Client: The target is the antirestriction protein ArdR from Gammaproteobacteria, or possibly one domain of it: MDNYLKIAQIWRSHQPSDRTAGVVLIWQNKVYGWKDSLRDASHERPGVIAVDADDHIFIAEGGDEQNGAKQWVVVS

The starting binder is a nanobody, numbered sequentially along its chain: EVQLVESGGGLVQAGGSLRLSCAASGSISDIFGMGWYRQAPGKQRVVVASIYALGYTSYSNSVKGRFTISRDNAKNTVYLQMNSLKPEDTAVYYCWLWDLDLDEYWGQGTQVTVSS

A model of the two together, with the target as the first chain:
């Protein structure tokens, strides 16, 4: 089982405030960023995971590393 | 087993600087994140700063612009550069580490005292 939900929960628990919403950005089980909303798939490489505050998991699909992904797709 | 050893605390006058270090030793898996909390007398432990494997950093509002967290991956060591120190920064500073197996470790703390 992938640990994306637990990774996001741990990361959020160590933030000062205002990180209880938005999406946590994960690459290869490592948090590299946060955004206030799920947007701009082309700014992320294909395969990036986003976890929102309601524990929905998204993956950046399509495109390539040079141009970024084409869309966010729900995983669960 | 992982042990965290903090160093660099001490007594400093207001406006001064200190650099805290936290070195992880033992059987260390890849690191998910490291950071610092602080606890002032009679207060709850609060977030100061954190740094994650891919370089993301986070700071509490009370220290932004004055404190900088950095990491030396080769030494499994995190640093907290504390500039423009104020008496309100007086606290025990605790280092923490989460590894990629999601195990959590804490240091025993180092005292920072800022005199006016």
């Amino acid at each position: 089982m992938d640990n994306y939900l637990k990774i996001a929960q741990i990361w959020r628990s160590h933030q000062p405030s205002d990180r209880t919403a938005g999406v946590v950005l994960i690459w290869q089980n490592k948090v590299y960023g946060w955004k206030d909303s799920l947007r701009d798939a082309s700014h992320e490489r294909p395969g990036v995971i986003a976890v929102d505050a309601d524990d929905h998991i998204f993956i950046a699909e399509g495109g390539d590393e040079q141009n970024g992904a084409k869309q966010w797709v729900v995983v669960s | 087993e992982v042990q965290l050893v903090e160093s660099g605390g001490g007594l400093v006058q207001a406006g001064g600087s200190l650099r805290l270090s936290c070195a992880a030793s033992g059987s260390i898996s890849d690191i998910f994140g490291m950071g610092w909390y602080r606890q002032a007398p009679g207060k709850q432990r609060v977030v100061v700063a954190s740094i994650y494997a891919l370089g993301y950093t986070s700071y509490s509002n009370s220290v932004k612009g004055r404190f900088t967290i950095s990491r030396d991956n080769a030494k499994n060591t995190v640093y907290l550069q504390m500039n423009s120190l104020k008496p309100e920064d007086t606290a025990v500073y605790y280092c923490w580490l989460w590894d990629l197996d999601l195990d959590e470790y804490w240091g025993q703390g180092t005292q920072v005292t800022v005199s006016s």

Where does it sit?

Consultant: It covers the target's helical I7, I10, W11 and H14, loop residues Q15 and P16, and the strand around K30 and Y32. All structures and binding effects here are computed, not measured. Each trial mutates the parent, the best binder so far, and is compared with it.

Client: Up, down, or flat: predicted binding after L54A+L100F?

Consultant: Far down. In the parent, L54 in CDR2 rests against target W27, K30 and Y32, and L100 in CDR3 also meets K30. The variant cannot be placed reliably. Shrinking one leucine may leave a gap, or enlarging the other may crowd the site, but this trial cannot separate them.

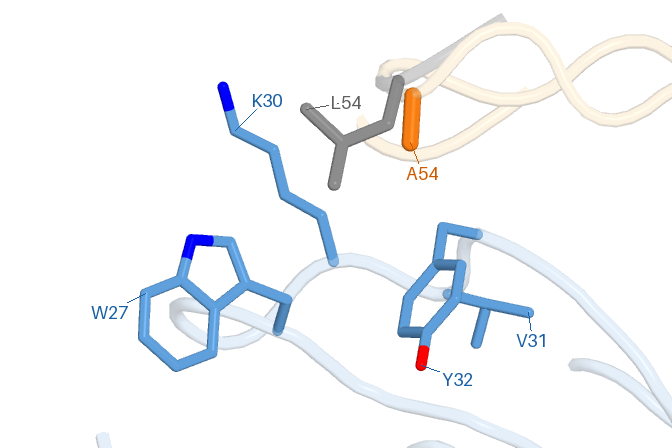
L54A beside target W27, K30 and Y32, with the old side chain gray, the new one orange and target residues blue. Throughout, dashed lines are the polar contacts of just the one model drawn; the text counts only contacts that most of the models share.

Client: What happens to modelled binding if we go with Y59M?

Consultant: It improves, and Y59M joins the parent. Tyrosine and methionine at this CDR2 position both only graze target P16, so the contacts don't explain the gain.

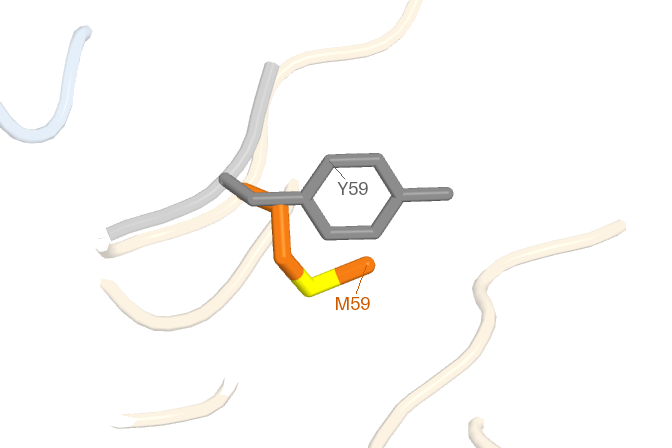
Y59M, with no target residue near enough to draw.

Client: L54E: keep or toss, going by the prediction?

Consultant: Toss; predicted binding worsens. Glutamate still lies against target K30 and Y32 and forms a salt bridge with K30, but loses leucine's contact with W27. In this parent, the charge pair apparently doesn't repay the lost hydrophobic packing.

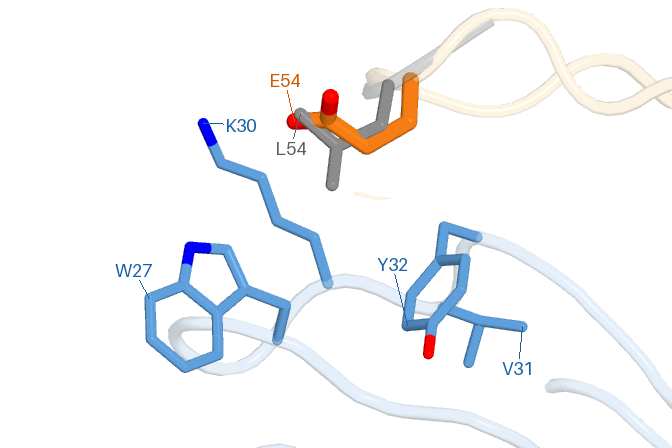
L54E with target W27, K30, V31 and Y32.

Client: Quick sanity check on L102Y: gain, loss, or wash?

Consultant: A large predicted loss. The parent's L102, in CDR3, nestles among target N3, K6, I7 and I10. With tyrosine, no dependable arrangement emerges; perhaps the bigger, rigid ring doesn't fit against that helix.

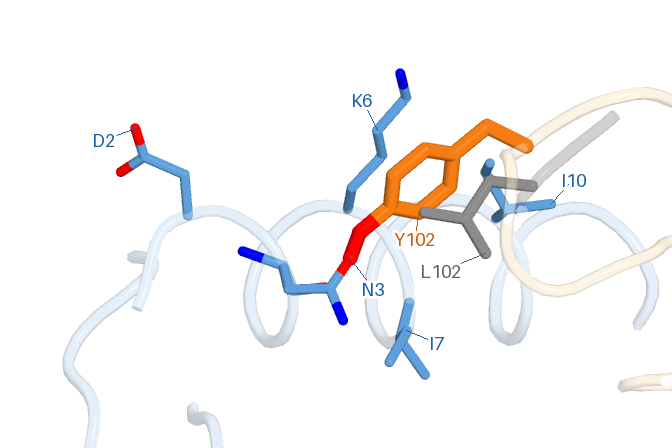
L102Y with target N3, K6, I7 and I10.

Client: Could G55D cost the binder some of its grip on the target?

Consultant: No, the modelled grip stays about as before, so the parent stands. Neither residue at this CDR2 position holds a steady contact. Among shifts elsewhere, binder A53 gains a backbone hydrogen bond with target V31, while binder L54 leaves target K30.

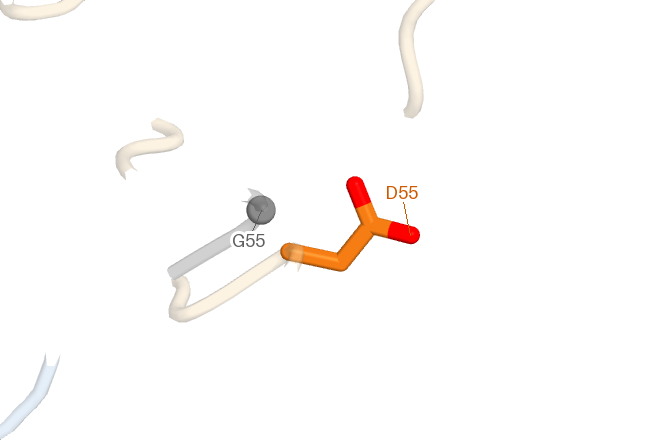
G55D, with no target residue within drawing range.

Client: Up, down, or flat: computed binding after Y52T+W96T?

Consultant: Down. The parent's Y52, in CDR2, leans on target W11 and hydrogen-bonds to Q15; threonine instead bonds to the target's V31 backbone. In CDR3, W96 covers target H14, which threonine scarcely reaches. New hydrogen bonds elsewhere apparently don't make up for the losses, though neither mutation can be blamed alone.

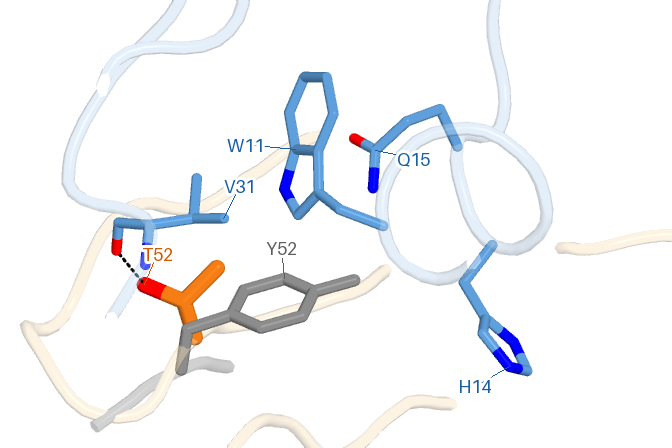
Y52T with target W11, H14, Q15 and V31.

Client: What happens to binding if we go with Y52S+E104D?

Consultant: It is predicted to get much weaker, with no trustworthy placement. Serine is probably too short to span target W11 and Q15 as tyrosine does. Binder E104, in CDR3, only brushes target H14, making Y52S the likelier cause, but that is an inference.

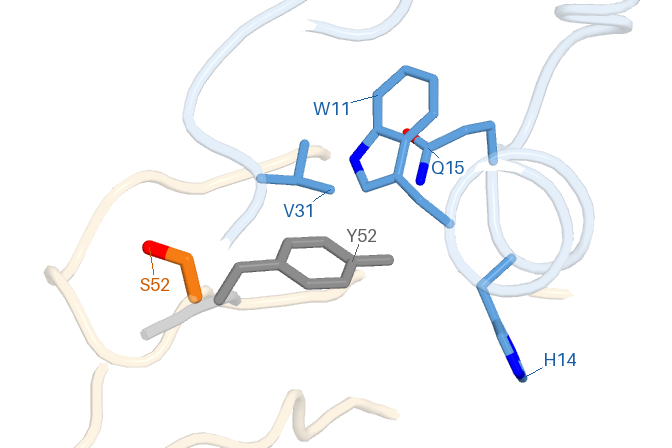
Y52S, laid onto the parent's pose, with target W11, H14, Q15 and V31.

Client: L54H: keep or toss, binding-wise?

Consultant: Toss; expected binding worsens sharply. Leucine sits against target W27, K30 and Y32, whereas the histidine variant has no clear docked position. Its polar ring may suit that patch poorly, offering neither much hydrophobic surface nor a negative charge.

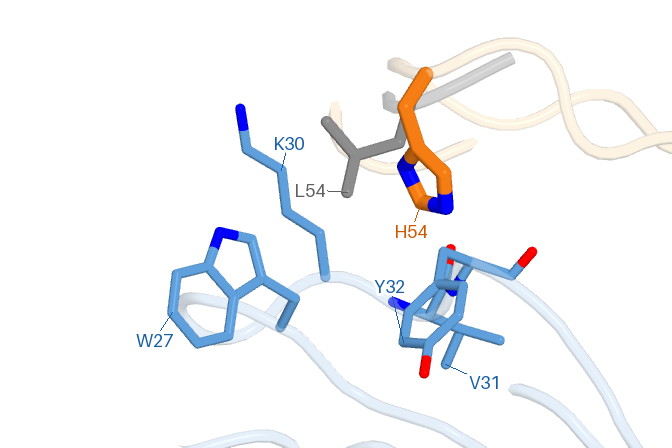
L54H with target W27, K30, V31 and Y32.

Client: Quick check on F32M: gain, loss, or wash?

Consultant: A predicted gain, and F32M is carried forward. In CDR1, phenylalanine touches target I7, I10 and V31; methionine keeps I7 and turns toward N29 and K30. Binder D30 gains a salt bridge with target K30, and binder W96 replaces W98 in hydrogen-bonding to target H14. The flexible side chain may let the neighbouring loops settle better.

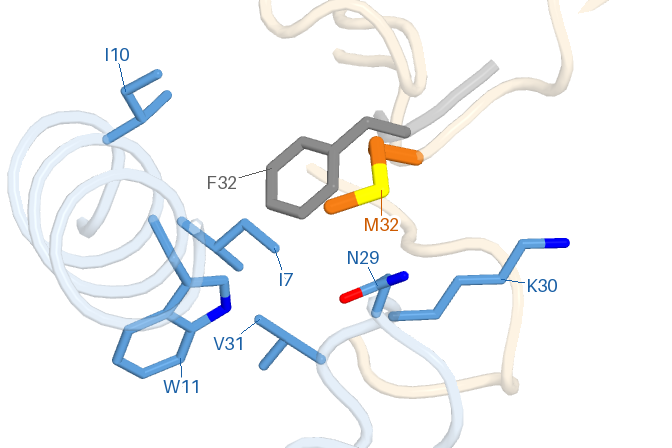
F32M with target I7, I10, N29, K30 and V31.

Client: Could L54E+G55D cost the binder some grip?

Consultant: No, the predicted grip tightens, and both enter the parent. Glutamate gives up target W27 and K30, keeps Y32, and this time forms its salt bridge with R45. Binder D55 has no steady partner, but binder A53 gains contact with target Y32 and a backbone hydrogen bond with V31.

Separately, L54E is predicted to hurt and G55D to change little. The pair may reposition CDR2, but this parent also carries F32M, which could contribute to the reversal.

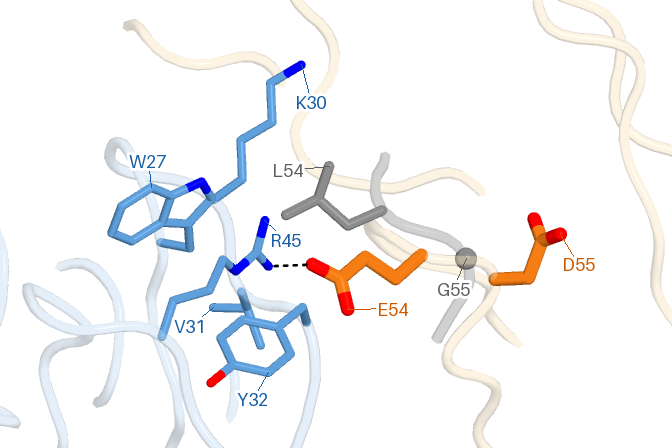
L54E+G55D with target W27, K30, V31, Y32 and R45.

Client: Up, down, or flat: predicted binding after E54F?

Consultant: Flat, so E54 stays. Phenylalanine keeps target Y32 and trades the R45 salt bridge for contact with W27. Hydrophobic packing and this charge pair seem roughly interchangeable here.

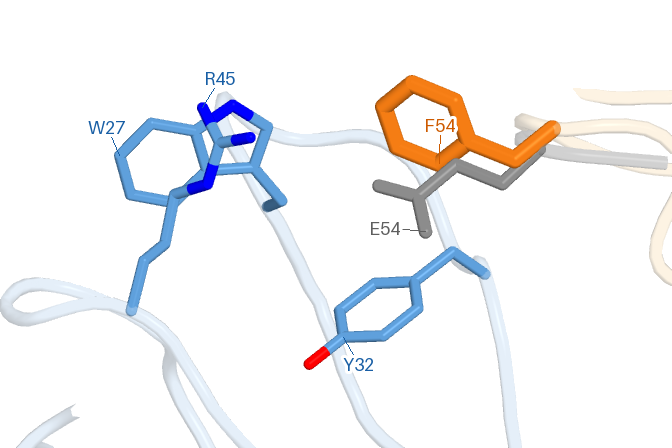
E54F with target W27, Y32 and R45.

Client: What happens to modelled binding with D30Q?

Consultant: Nothing really; it's roughly unchanged, and the parent keeps D30. That CDR1 aspartate now only skims target K30, while glutamine lies against it and forms a hydrogen bond. Such bonds may add little where water competes for them.

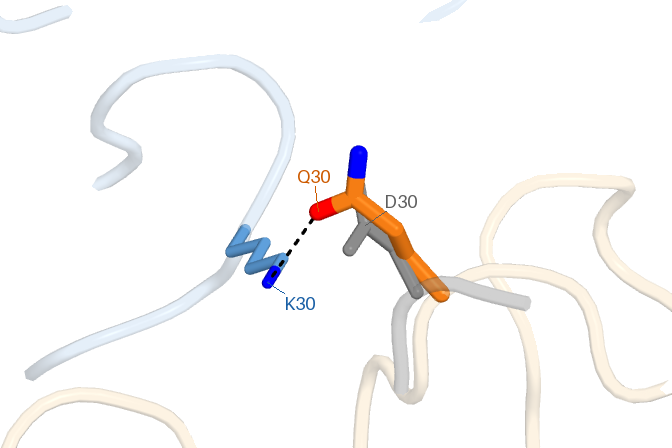
D30Q with target K30.

Client: L100V: keep or toss, binding-wise?

Consultant: Either. Predicted binding is essentially unaffected, and L100 remains. Both side chains touch target K30, so the smaller hydrophobic group seems sufficient.

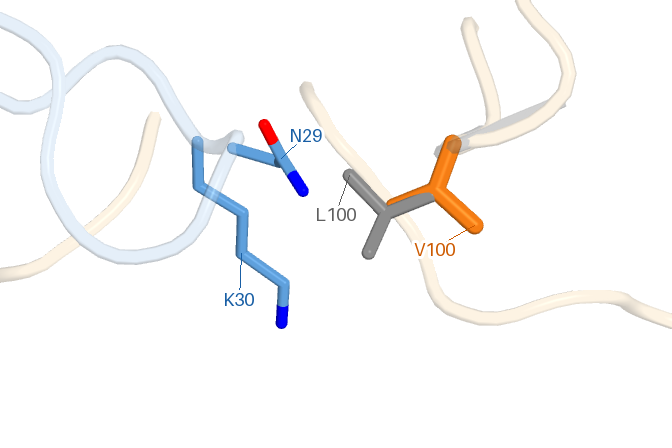
L100V with target N29 and K30.

Client: Quick sanity check on Y56D: gain, loss, or wash?

Consultant: A heavy computed loss. The parent's Y56, in CDR2, lies across target W11, Y32 and G33. Aspartate keeps the latter two but misses W11, and binder Y52 loses its hydrogen bond to target Q15. A short, charged group is probably poor cover for this aromatic surface.

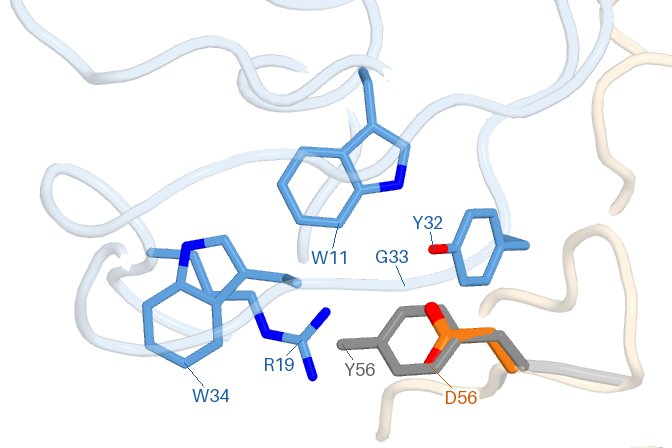
Y56D with target W11, R19, Y32 and G33.

Client: Could Y56H cost the binder some of its grip?

Consultant: Yes, the expected grip loosens. Histidine touches target Y32 and hydrogen-bonds to its backbone, but loses W11 and G33. The drop is smaller than with aspartate, suggesting that a small ring partly substitutes for tyrosine.

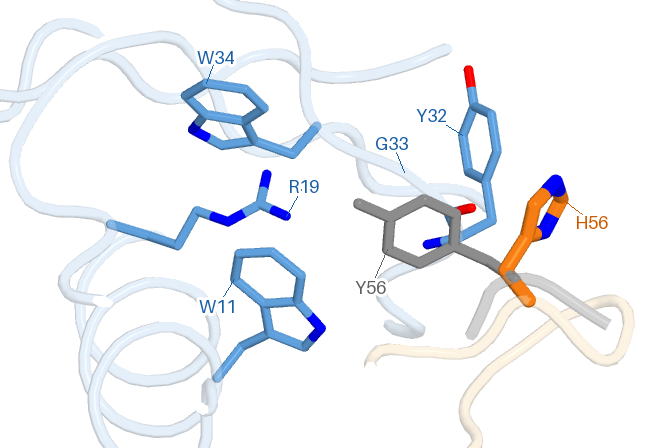
Y56H with target W11, R19, Y32 and G33.

Client: Up, down, or flat: predicted binding after Y56G+S58R?

Consultant: Far down. Glycine keeps none of tyrosine's contacts. Nearby in CDR2, arginine reaches target W11, Q15 and P16, but drops serine's hydrogen bond to Q15 and brings positive charge close to target R19. Binder Y52 also loses its bond to Q15. Both mutations could contribute.

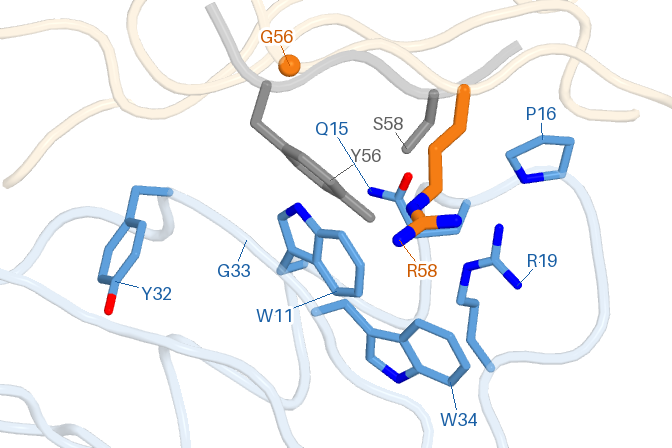
Y56G+S58R with target W11, Q15, P16, R19 and Y32.

Client: Which design comes out best overall?

Consultant: The one carrying F32M+L54E+G55D+Y59M. It is predicted to bind far better than the start, with a confidently modelled interface: EVQLVESGGGLVQAGGSLRLSCAASGSISDIMGMGWYRQAPGKQRVVVASIYAEDYTSMSNSVKGRFTISRDNAKNTVYLQMNSLKPEDTAVYYCWLWDLDLDEYWGQGTQVTVSS

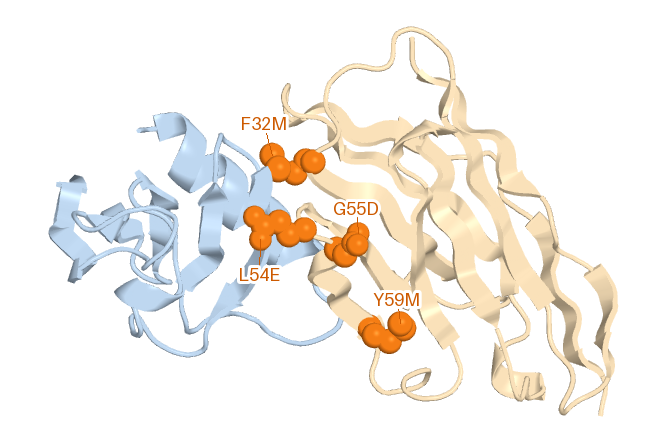
The final complex, with the target pale blue, the binder pale orange and side chains that differ from the start as orange spheres.

Client: So what does this target want from a binder?

Consultant: The predictions favor aromatic cover around target W11. Binder Y56 is the clearest case, with Y52 probably important too. Binder Y52 and S58 hydrogen-bond to target Q15, while binder W96, W98 and L102 line the target helix, although W98 is never varied.

They also favor methionine at binder position 32 and, for unexplained reasons, at 59. Alongside M32 and D55, position 54 accepts either a glutamate reaching target R45 or a phenylalanine reaching target W27. Binder position 100 takes leucine or valine, and position 30 aspartate or glutamine.

They argue against histidine at 54, tyrosine at 102 and smaller side chains at 56. Less certainly, because those mutations come in pairs, they disfavor shrinking 52 or 96 and putting arginine at 58, near target R19.